The target is glutaredoxin 1 from Pseudomonadota.

Target sequence: MITVYTKDFCPFCVQAKKQLDTMGFEYKEINIEADAKTRNWLIEQGHRTMPQIYHNGKLLVEGGAQGLAKLTEDEIRTLTGEFDFDISMKL

Starting antibody Fv, with VH and VL each numbered sequentially: VH: QVQLQESGGDLVKPGGSLRLSCAASGFSISDYDMNWVRQAPGKGLEWLSSIITIFNMINYADSVKGRFTISRDNAKNSLYLQMNSLRAEDTAVYYCARAELTEDQVLVIDYWGQGTLVTVSS VL: QSALTQPPSASGSPGQSVTISCTGTSSDVEKLRYVSWYQQHPGKAPKLMIYEVSKRPSGVPDRFSGSKSGNTASLTVSGLQAEDEADYFCSSLATATTFVFGGGTKLTVL

The two are predicted to dock like this:
């Protein structure tokens, strides 16, 4: 499960979600404005910007929306292990 | 030095069409969000449209949606507004405006052109 | 209806302080989290004076200040000078990528 961590009024968050939607990936969105626990966890991971894109509790890409934009559909499928469902679905 | 220069404002009749241009210098429009904003005589500012360069997203205010089309030419470093089905209430000075991301990753309009006057009258 | 409401006019004498209000009236702008203020002299382009409620761009004098309480943002001009006579507009983000503006306030220096 891809998770996109977002905030309010975030153009890069809109960009990242649009890319995933256009490529046909499912994802969960967590807006940190409504979730202080999650916001604090992201800060502890060293993140200072939004969005952050995770897969099953692991950072999918460095550089948020700009990093995601450099990935092709096939590269994202490889990183998420979509060709090996039972092994890759840990969280 | 950042500069924005609008052109193409004119007197047109209701139902007519007009194309506005905005030439940018001192920066690349491909790196910024570009906007059209208008000001009717003696009135406030009205945001009309934006083009969000890095992911080619386009937005319109409801008042102009379906009649106005924003576009750009990165090679000419220029922004355009095609205005169709013009009405008397479209009479205004039209501004080209740049928006930049702040350190908090939110957009703010930071530079404006001098404007070009569009008059829609019989 | 306008999403941001400003008084149509304000006035003060040289050396005084004047405050201009900007009130959000729709659900999209009720929080007023990212308010900007623009100064516009007659026949000139708007100039950014304040962004993100209270931040000043480089080159804007510190006698211009911004604040917010609830759904009302305020621009305060202290030490009023003749060149401060202009129209002042607030703006806010309506969405991540769209803006709304107030109707403007004409500031007169008496």
């Amino acid at each position: 499960m891809i998770t996109v961590y977002t905030k309010d009024f975030c153009p890069f968050c809109v960009q990242a979600k649009k890319q995933l939607d256009t490529m046909g990936f499912e994802y969960k969105e967590i807006n940190i404005e409504a979730d202080a626990k999650t916001r604090n966890w992201l800060i502890e991971q060293g993140h200072r910007t939004m969005p952050q894109i995770y897969h099953n509790g692991k950072l999918l890409v460095e550089g948020g929306a700009q990093g995601l934009a450099k990935l092709t559909e096939d590269e994202i499928r490889t990183l998420t292990g979509e060709f090996d469902f039972d092994i890759s679905m840990k969280l | 030095q950042v500069q924005l220069q609008e052109s193409g404002g004119d007197l047109v009749k209701p139902g007519g069409s007009l194309r506005l241009s905005c030439a940018a210098s001192g920066f690349s429009i491909s790196d910024y969000d570009m906007n059209w904003v208008r000001q009717a005589p003696g009135k406030g500012l009205e945001w009309l449209s934006s083009i969000i360069t890095i992911f080619n997203m386009i937005n319109y205010a409801d008042s102009v949606k379906g009649r106005f089309t924003i576009s750009r030419d990165n090679a000419k470093n220029s922004l355009y507004l095609q205005m169709n089905s013009l009405r008397a209430e479209d009479t205004a000075v039209y501004y080209c405006a740049r928006a930049e991301l702040t350190e908090d990753q939110v957009l703010v309009i930071d530079y404006w052109g001098q404007g070009t006057l569009v008059t829609v009258s019989s | 209806q306008s999403a941001l409401t400003q008084p149509p006019s304000a006035s003060g004498s040289p050396g005084q302080s004047v405050t201009i209000s900007c009130t959000g009236t729709s659900s999209d702008v009720e929080k007023l989290r990212y308010v900007s203020w623009y100064q516009q002299h007659p026949g000139k382009a708007p100039k950014l004076m304040i962004y993100e409620v209270s931040k000043r761009p480089s080159g804007v004098p510190d006698r211009f200040s911004g604040s917010k309480s609830g759904n009302t943002a305020s621009l305060t001009v202290s030490g009023l000078q003749a060149e401060d006579e202009a129209d002042y507009f607030c703006s806010s983000l309506a969405t991540a990528t769209t803006f709304v503006f107030g109707g403007g306030t004409k500031l007169t220096v008496l």

Every structure and binding outcome here is a prediction drawn from a modelled interface, not a measurement.

## Step 1: VL Ala96

Where would you sort VL alanine 96 to glycine: stronger binder, weaker binder, or no change?

Prediction: Weaker binder.

Ala96, in CDR-L3, rests against the target's Phe9, Cys10 and Pro11. With glycine, the complex cannot be modelled with confidence. Losing the methyl group plausibly costs nonpolar contact and loosens the loop. The starting design remains the template, the running best on which each edit is made.

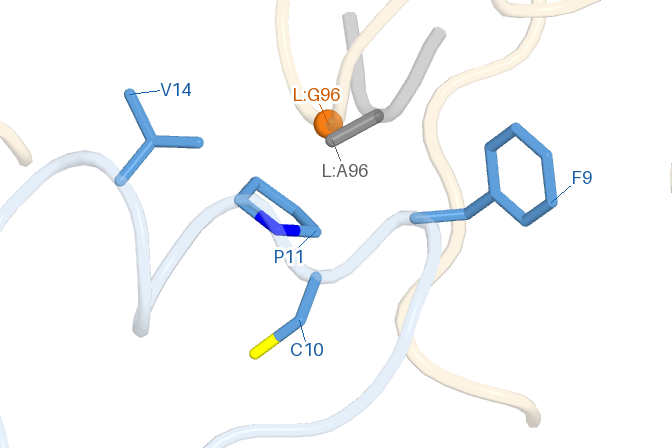
VL alanine 96 to glycine, with the old side chain in gray, the new residue in orange and target Phe9, Cys10, Pro11 and Val14 in blue. Here and below, any dashes link polar atoms that lie close in one sampled model; a bond that most other predictions lack is treated as absent in the text.

## Step 2: VL Arg33

With VL arginine 33 to aspartate, does the binder become less sticky toward the target?

Prediction: Yes, less sticky.

From CDR-L1, Arg33 forms salt bridges with the target's Asp8 and Glu33. The variant has no reliable modelled placement, but the likely trouble is charge: aspartate would repel the carboxylates that arginine attracts. The template keeps Arg33.

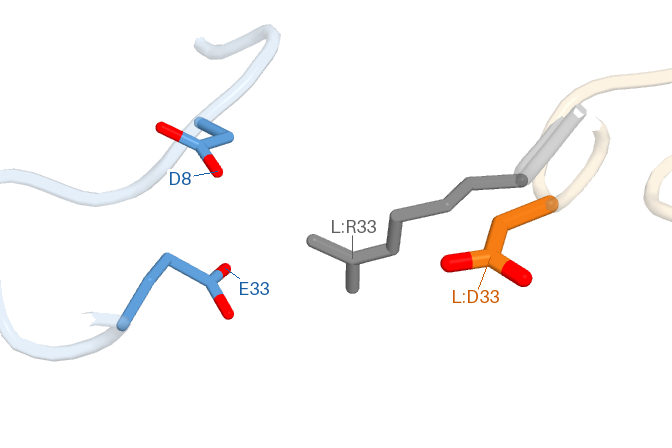
VL arginine 33 to aspartate, laid onto the earlier design's pose, with target Asp8 and Glu33.

## Step 3: VH Phe55

Is complex formation favoured or disfavoured by VH phenylalanine 55 to tyrosine?

Prediction: Neither; formation is about the same.

At this CDR-H2 position, either ring lies against Pro11 and Gln15 in a helical part of the target. The added hydroxyl finds no new partner, which may be why it matters so little. Phe55 stays.

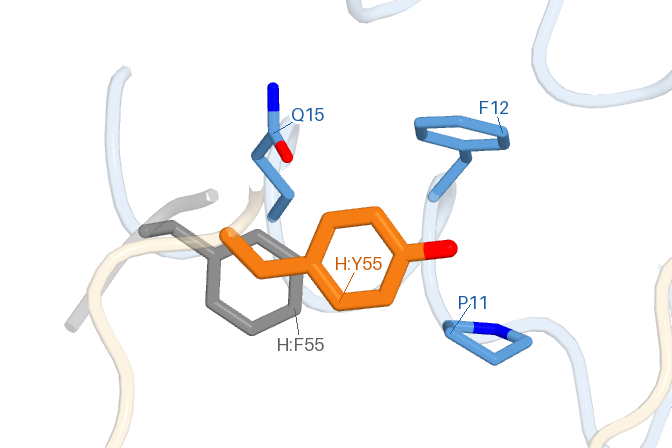
VH phenylalanine 55 to tyrosine, with target Pro11, Phe12 and Gln15.

## Step 4: VL Leu93

Stronger binder, weaker binder, or no change: which bin takes VL leucine 93 to proline?

Prediction: Stronger binder.

Proline keeps the contact that leucine makes from CDR-L3 to the target's Phe9, and VL Lys31 in CDR-L1 now meets Phe9 too. Proline offers a compact nonpolar surface and restricts the backbone, so it may help the loops settle around the aromatic ring. Pro93 enters the template.

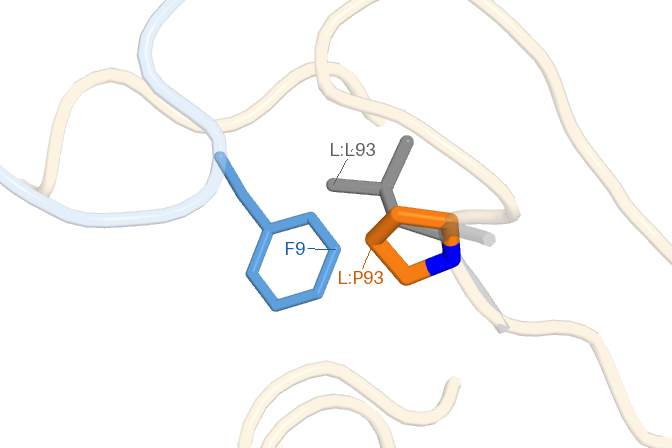
VL leucine 93 to proline, with target Phe9.

## Step 5: VH Gln105

Does VH glutamine 105 to aspartate make the binder less sticky?

Prediction: Yes, less sticky.

Gln105 reaches from CDR-H3 to a target loop, lying against Thr49 and hydrogen bonding to the backbone of Met50. Aspartate gives up both interactions and touches the target's Phe12 instead. It is probably too short to reach the loop, and it lacks glutamine's amide. The template keeps Gln105.

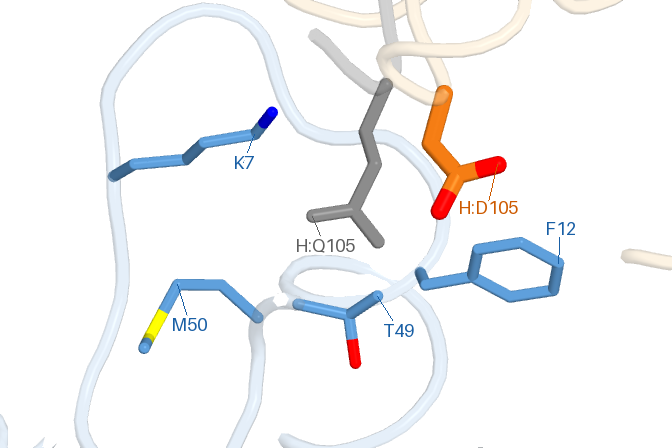
VH glutamine 105 to aspartate, with target Lys7, Phe12, Thr49 and Met50.

## Step 6: VL Glu30

Does VL glutamate 30 to arginine favour or disfavour the complex?

Prediction: It favours the complex.

Glu30, in CDR-L1, holds a negative charge near the target's Asp8. Arginine lies against that aspartate and forms a salt bridge with it. Turning repulsion into attraction is the likely source of the gain, and Arg30 joins Pro93 in the template.

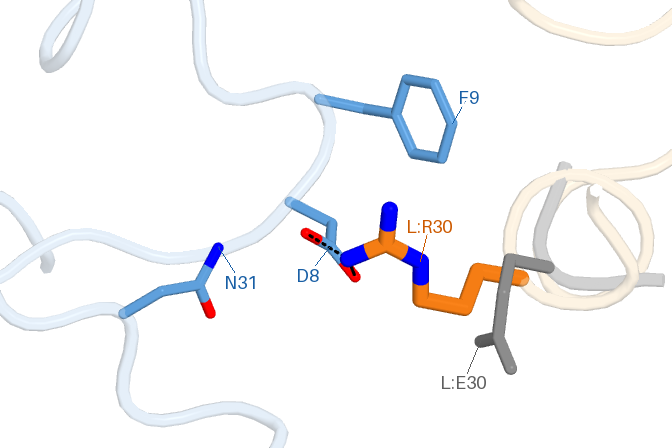
VL glutamate 30 to arginine, with target Asp8, Phe9 and Asn31.

## Step 7: VL Ala96

How would you sort VL alanine 96 to phenylalanine: stronger binder, weaker binder, or no change?

Prediction: A far weaker binder.

Alanine's methyl group fits against target Phe9, Cys10 and Pro11, whereas the phenylalanine variant yields no trustworthy arrangement of the complex. A reasonable inference is that the space is too tight for a ring. Ala96 stays.

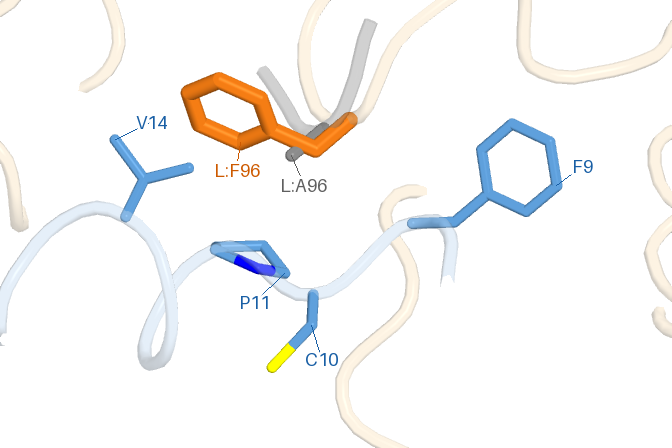
VL alanine 96 to phenylalanine, with target Phe9, Cys10, Pro11 and Val14.

## Step 8: VL Ala96

Can you tell whether VL alanine 96 to isoleucine leaves the binder less sticky?

Prediction: Yes, far less sticky.

Again the modelled placement is uncertain, so we cannot say what replaces alanine's contacts with target Phe9, Cys10 and Pro11. Taken together, the variants suggest a narrow size preference: glycine supplies too little, while isoleucine and phenylalanine supply too much and cost more. The template keeps alanine.

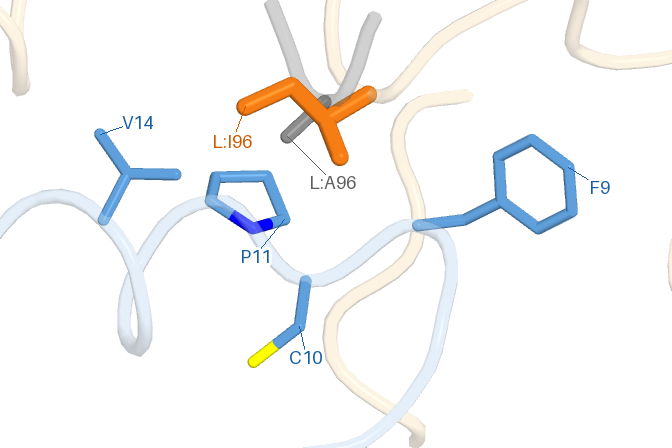
VL alanine 96 to isoleucine, with target Phe9, Cys10, Pro11 and Val14.

## Step 9: VH Asp33

Is complex formation favoured or disfavoured by VH aspartate 33 to glycine?

Prediction: Favoured.

Neither residue at this CDR-H1 position touches the target consistently, so the contacts do not explain the gain. Removing a charge or freeing the backbone might act indirectly, but that is conjecture. VH Gly33 is carried forward with VL Pro93 and Arg30.

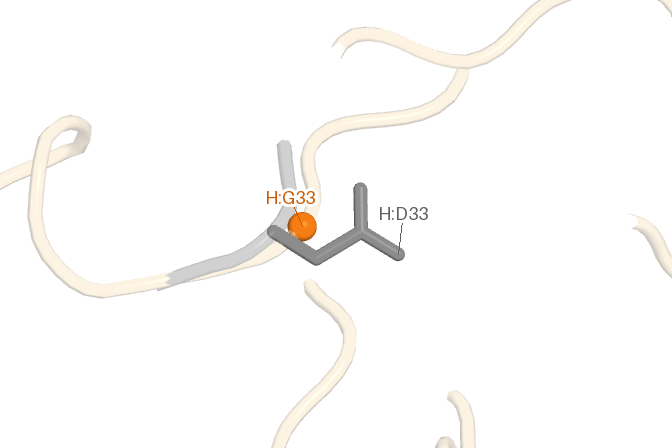
VH aspartate 33 to glycine, with no target residue close enough to be drawn.

## Step 10: VL Thr95

Which bin fits VL threonine 95 to arginine: stronger binder, weaker binder, or no change?

Prediction: A much weaker binder.

Thr95, in CDR-L3, only grazes the target's Phe9, and arginine does the same, which leaves the large loss unexplained. Perhaps threonine helps shape the loop that presents VL Pro93 and Ala96. The template is unchanged.

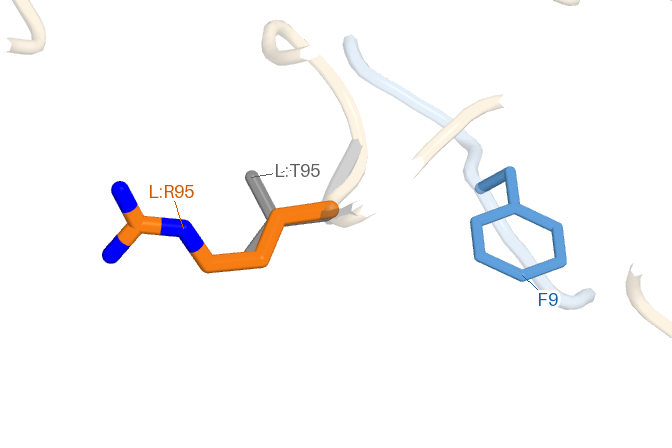
VL threonine 95 to arginine, with target Phe9.

## Step 11: VL Arg30

With VL arginine 30 to glutamate, does the binder become less sticky?

Prediction: Yes, less sticky.

The salt bridge to the target's Asp8 disappears, and like charges sit close together again. This reverses step 6 and suggests that the charge preference still holds with VH Gly33 in place. Arg30 stays.

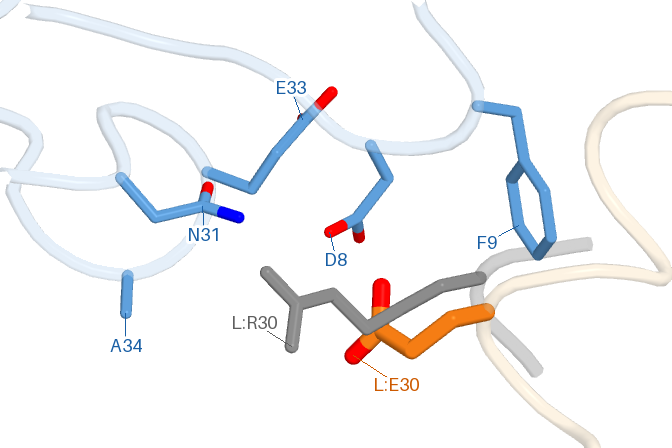
VL arginine 30 to glutamate, with target Asp8, Phe9, Asn31, Glu33 and Ala34.

## Step 12: VH Phe55

Does VH phenylalanine 55 to serine favour or disfavour complex formation?

Prediction: Neither; formation is essentially unaffected.

In the current template, Phe55 leans on target Pro11, Phe12 and Gln15. Serine engages only Gln15, but adds hydrogen bonding to it. Meanwhile, VH Ile54 picks up contact with Pro11, Phe12 and Gln15, and VH Met57 loses touch with Gln15. The polar bonding and the neighbouring isoleucine appear to make up for the missing ring. With no clear gain, the template keeps Phe55.

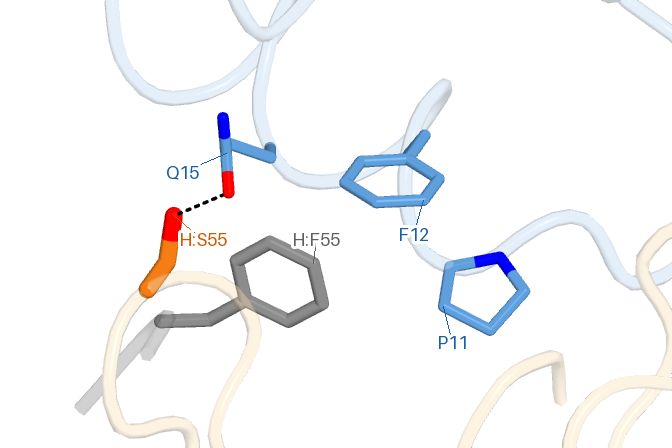
VH phenylalanine 55 to serine, with target Pro11, Phe12 and Gln15.

## Step 13: VL Thr95

Stronger binder, weaker binder, or no change: where does VL threonine 95 to valine belong?

Prediction: A far weaker binder.

Valine, like threonine, just brushes the target's Phe9, so again the contacts offer no explanation. Valine has nearly threonine's shape, with a methyl in place of the hydroxyl. Since arginine also fares poorly, that hydroxyl may support the loop's own structure. Thr95 stays.

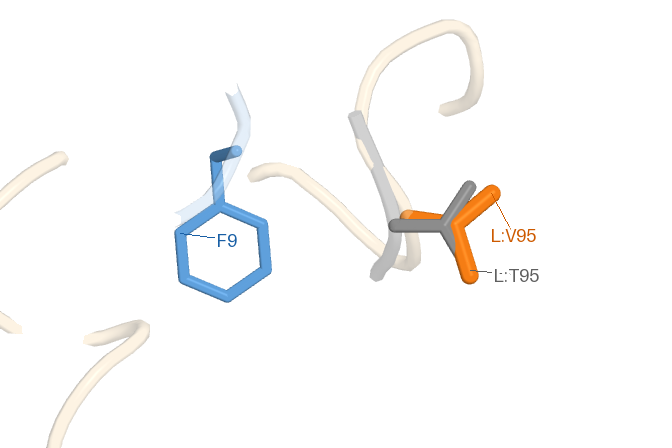
VL threonine 95 to valine, with target Phe9.

## Step 14: VH Leu107

Is the binder less sticky after VH leucine 107 to isoleucine?

Prediction: Yes, less sticky.

Leu107, in CDR-H3, sits against the target's Pro11, which isoleucine hardly reaches. The side chains are isomers, but isoleucine branches closer to the backbone, which probably draws nonpolar surface away from the proline ring. The template keeps leucine.

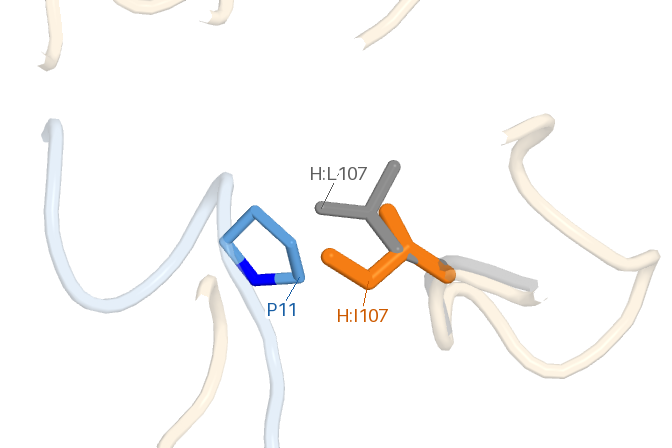
VH leucine 107 to isoleucine, with target Pro11.

## Step 15: VH Gln105

Is the complex favoured or disfavoured by VH glutamine 105 to threonine?

Prediction: Strongly disfavoured.

The contact with target Thr49 and the hydrogen bond to the Met50 backbone give way to glancing touches on target Lys7, Phe9, Cys10 and Pro11. Threonine and aspartate are both polar and both shorter than glutamine, so polarity without reach seems insufficient here. Gln105 stays.

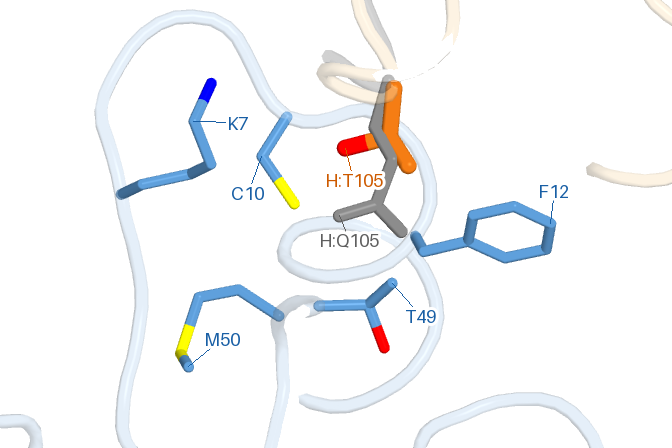
VH glutamine 105 to threonine, with target Lys7, Cys10, Phe12, Thr49 and Met50.

## Step 16: VL Arg30

Where would you sort VL arginine 30 to tyrosine: stronger binder, weaker binder, or no change?

Prediction: Weaker binder.

Tyrosine loses the salt bridge to target Asp8 and only skims that residue, Phe9 and Glu33. VL Arg33 gains close contact with the target's Glu33, apparently without making up the difference. Since neutral tyrosine and acidic glutamate both fall short of arginine, positive charge probably matters here. The template keeps Arg30.

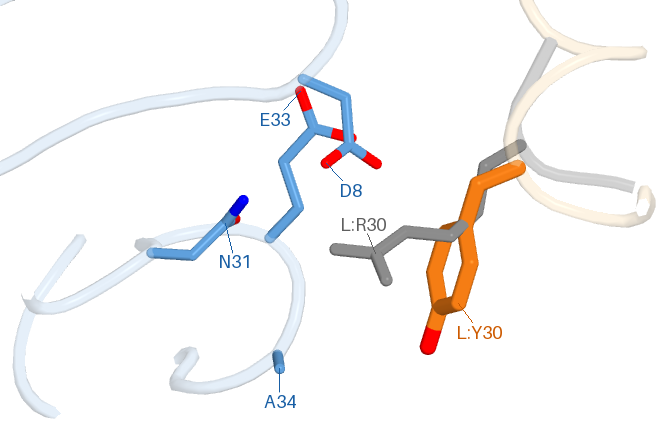
VL arginine 30 to tyrosine, with target Asp8, Asn31, Glu33 and Ala34.

## The resulting design

The best design is the template reached at step 9. It combines VL leucine 93 to proline, VL glutamate 30 to arginine and VH aspartate 33 to glycine. It is predicted to bind far better than the starting design, and its interface is modelled with confidence.

Final sequence: VH: QVQLQESGGDLVKPGGSLRLSCAASGFSISDYGMNWVRQAPGKGLEWLSSIITIFNMINYADSVKGRFTISRDNAKNSLYLQMNSLRAEDTAVYYCARAELTEDQVLVIDYWGQGTLVTVSS VL: QSALTQPPSASGSPGQSVTISCTGTSSDVRKLRYVSWYQQHPGKAPKLMIYEVSKRPSGVPDRFSGSKSGNTASLTVSGLQAEDEADYFCSSPATATTFVFGGGTKLTVL

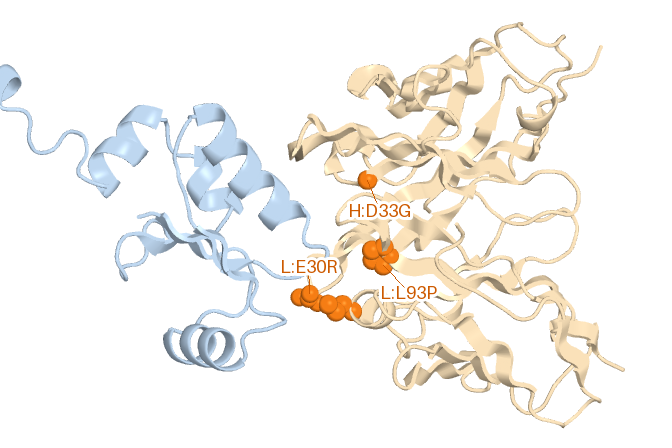
The whole final complex, with the target in pale blue, the binder in pale orange and the side chains that differ from the start as orange spheres.

## What does this target want from a binder?

The predictions favour positive charge facing the target's acidic loop residues: VL Arg30 pairs with Asp8, and VL Arg33 with Asp8 and Glu33. Acidic residues at either position are disfavoured, as is tyrosine at VL 30.

Along the target's stretch from Phe9 to Phe12, they favour closely fitted nonpolar surfaces: proline at VL 93, a small alanine at VL 96, and leucine over isoleucine at VH 107. VL Lys31, VL Tyr34 and VH Val106 also surround Phe9, while VH Leu101 and VL Thr97 meet Pro11. Nearby, VH Asp104 and VL Tyr34 hydrogen bond with target Lys7. No edit tests these supporting residues.

Toward target Thr49 and Met50, the predictions favour glutamine at VH 105, probably for an amide that can reach the backbone. VH 55 is more tolerant, with phenylalanine, tyrosine and serine faring about equally. Glycine is preferred to aspartate at VH 33, and threonine is preferred at VL 95, though direct contacts explain neither.

The largest predicted losses, and so the first things to avoid, come from adding bulk at VL 96, replacing VL Thr95 with arginine or valine, and shortening VH Gln105 to threonine.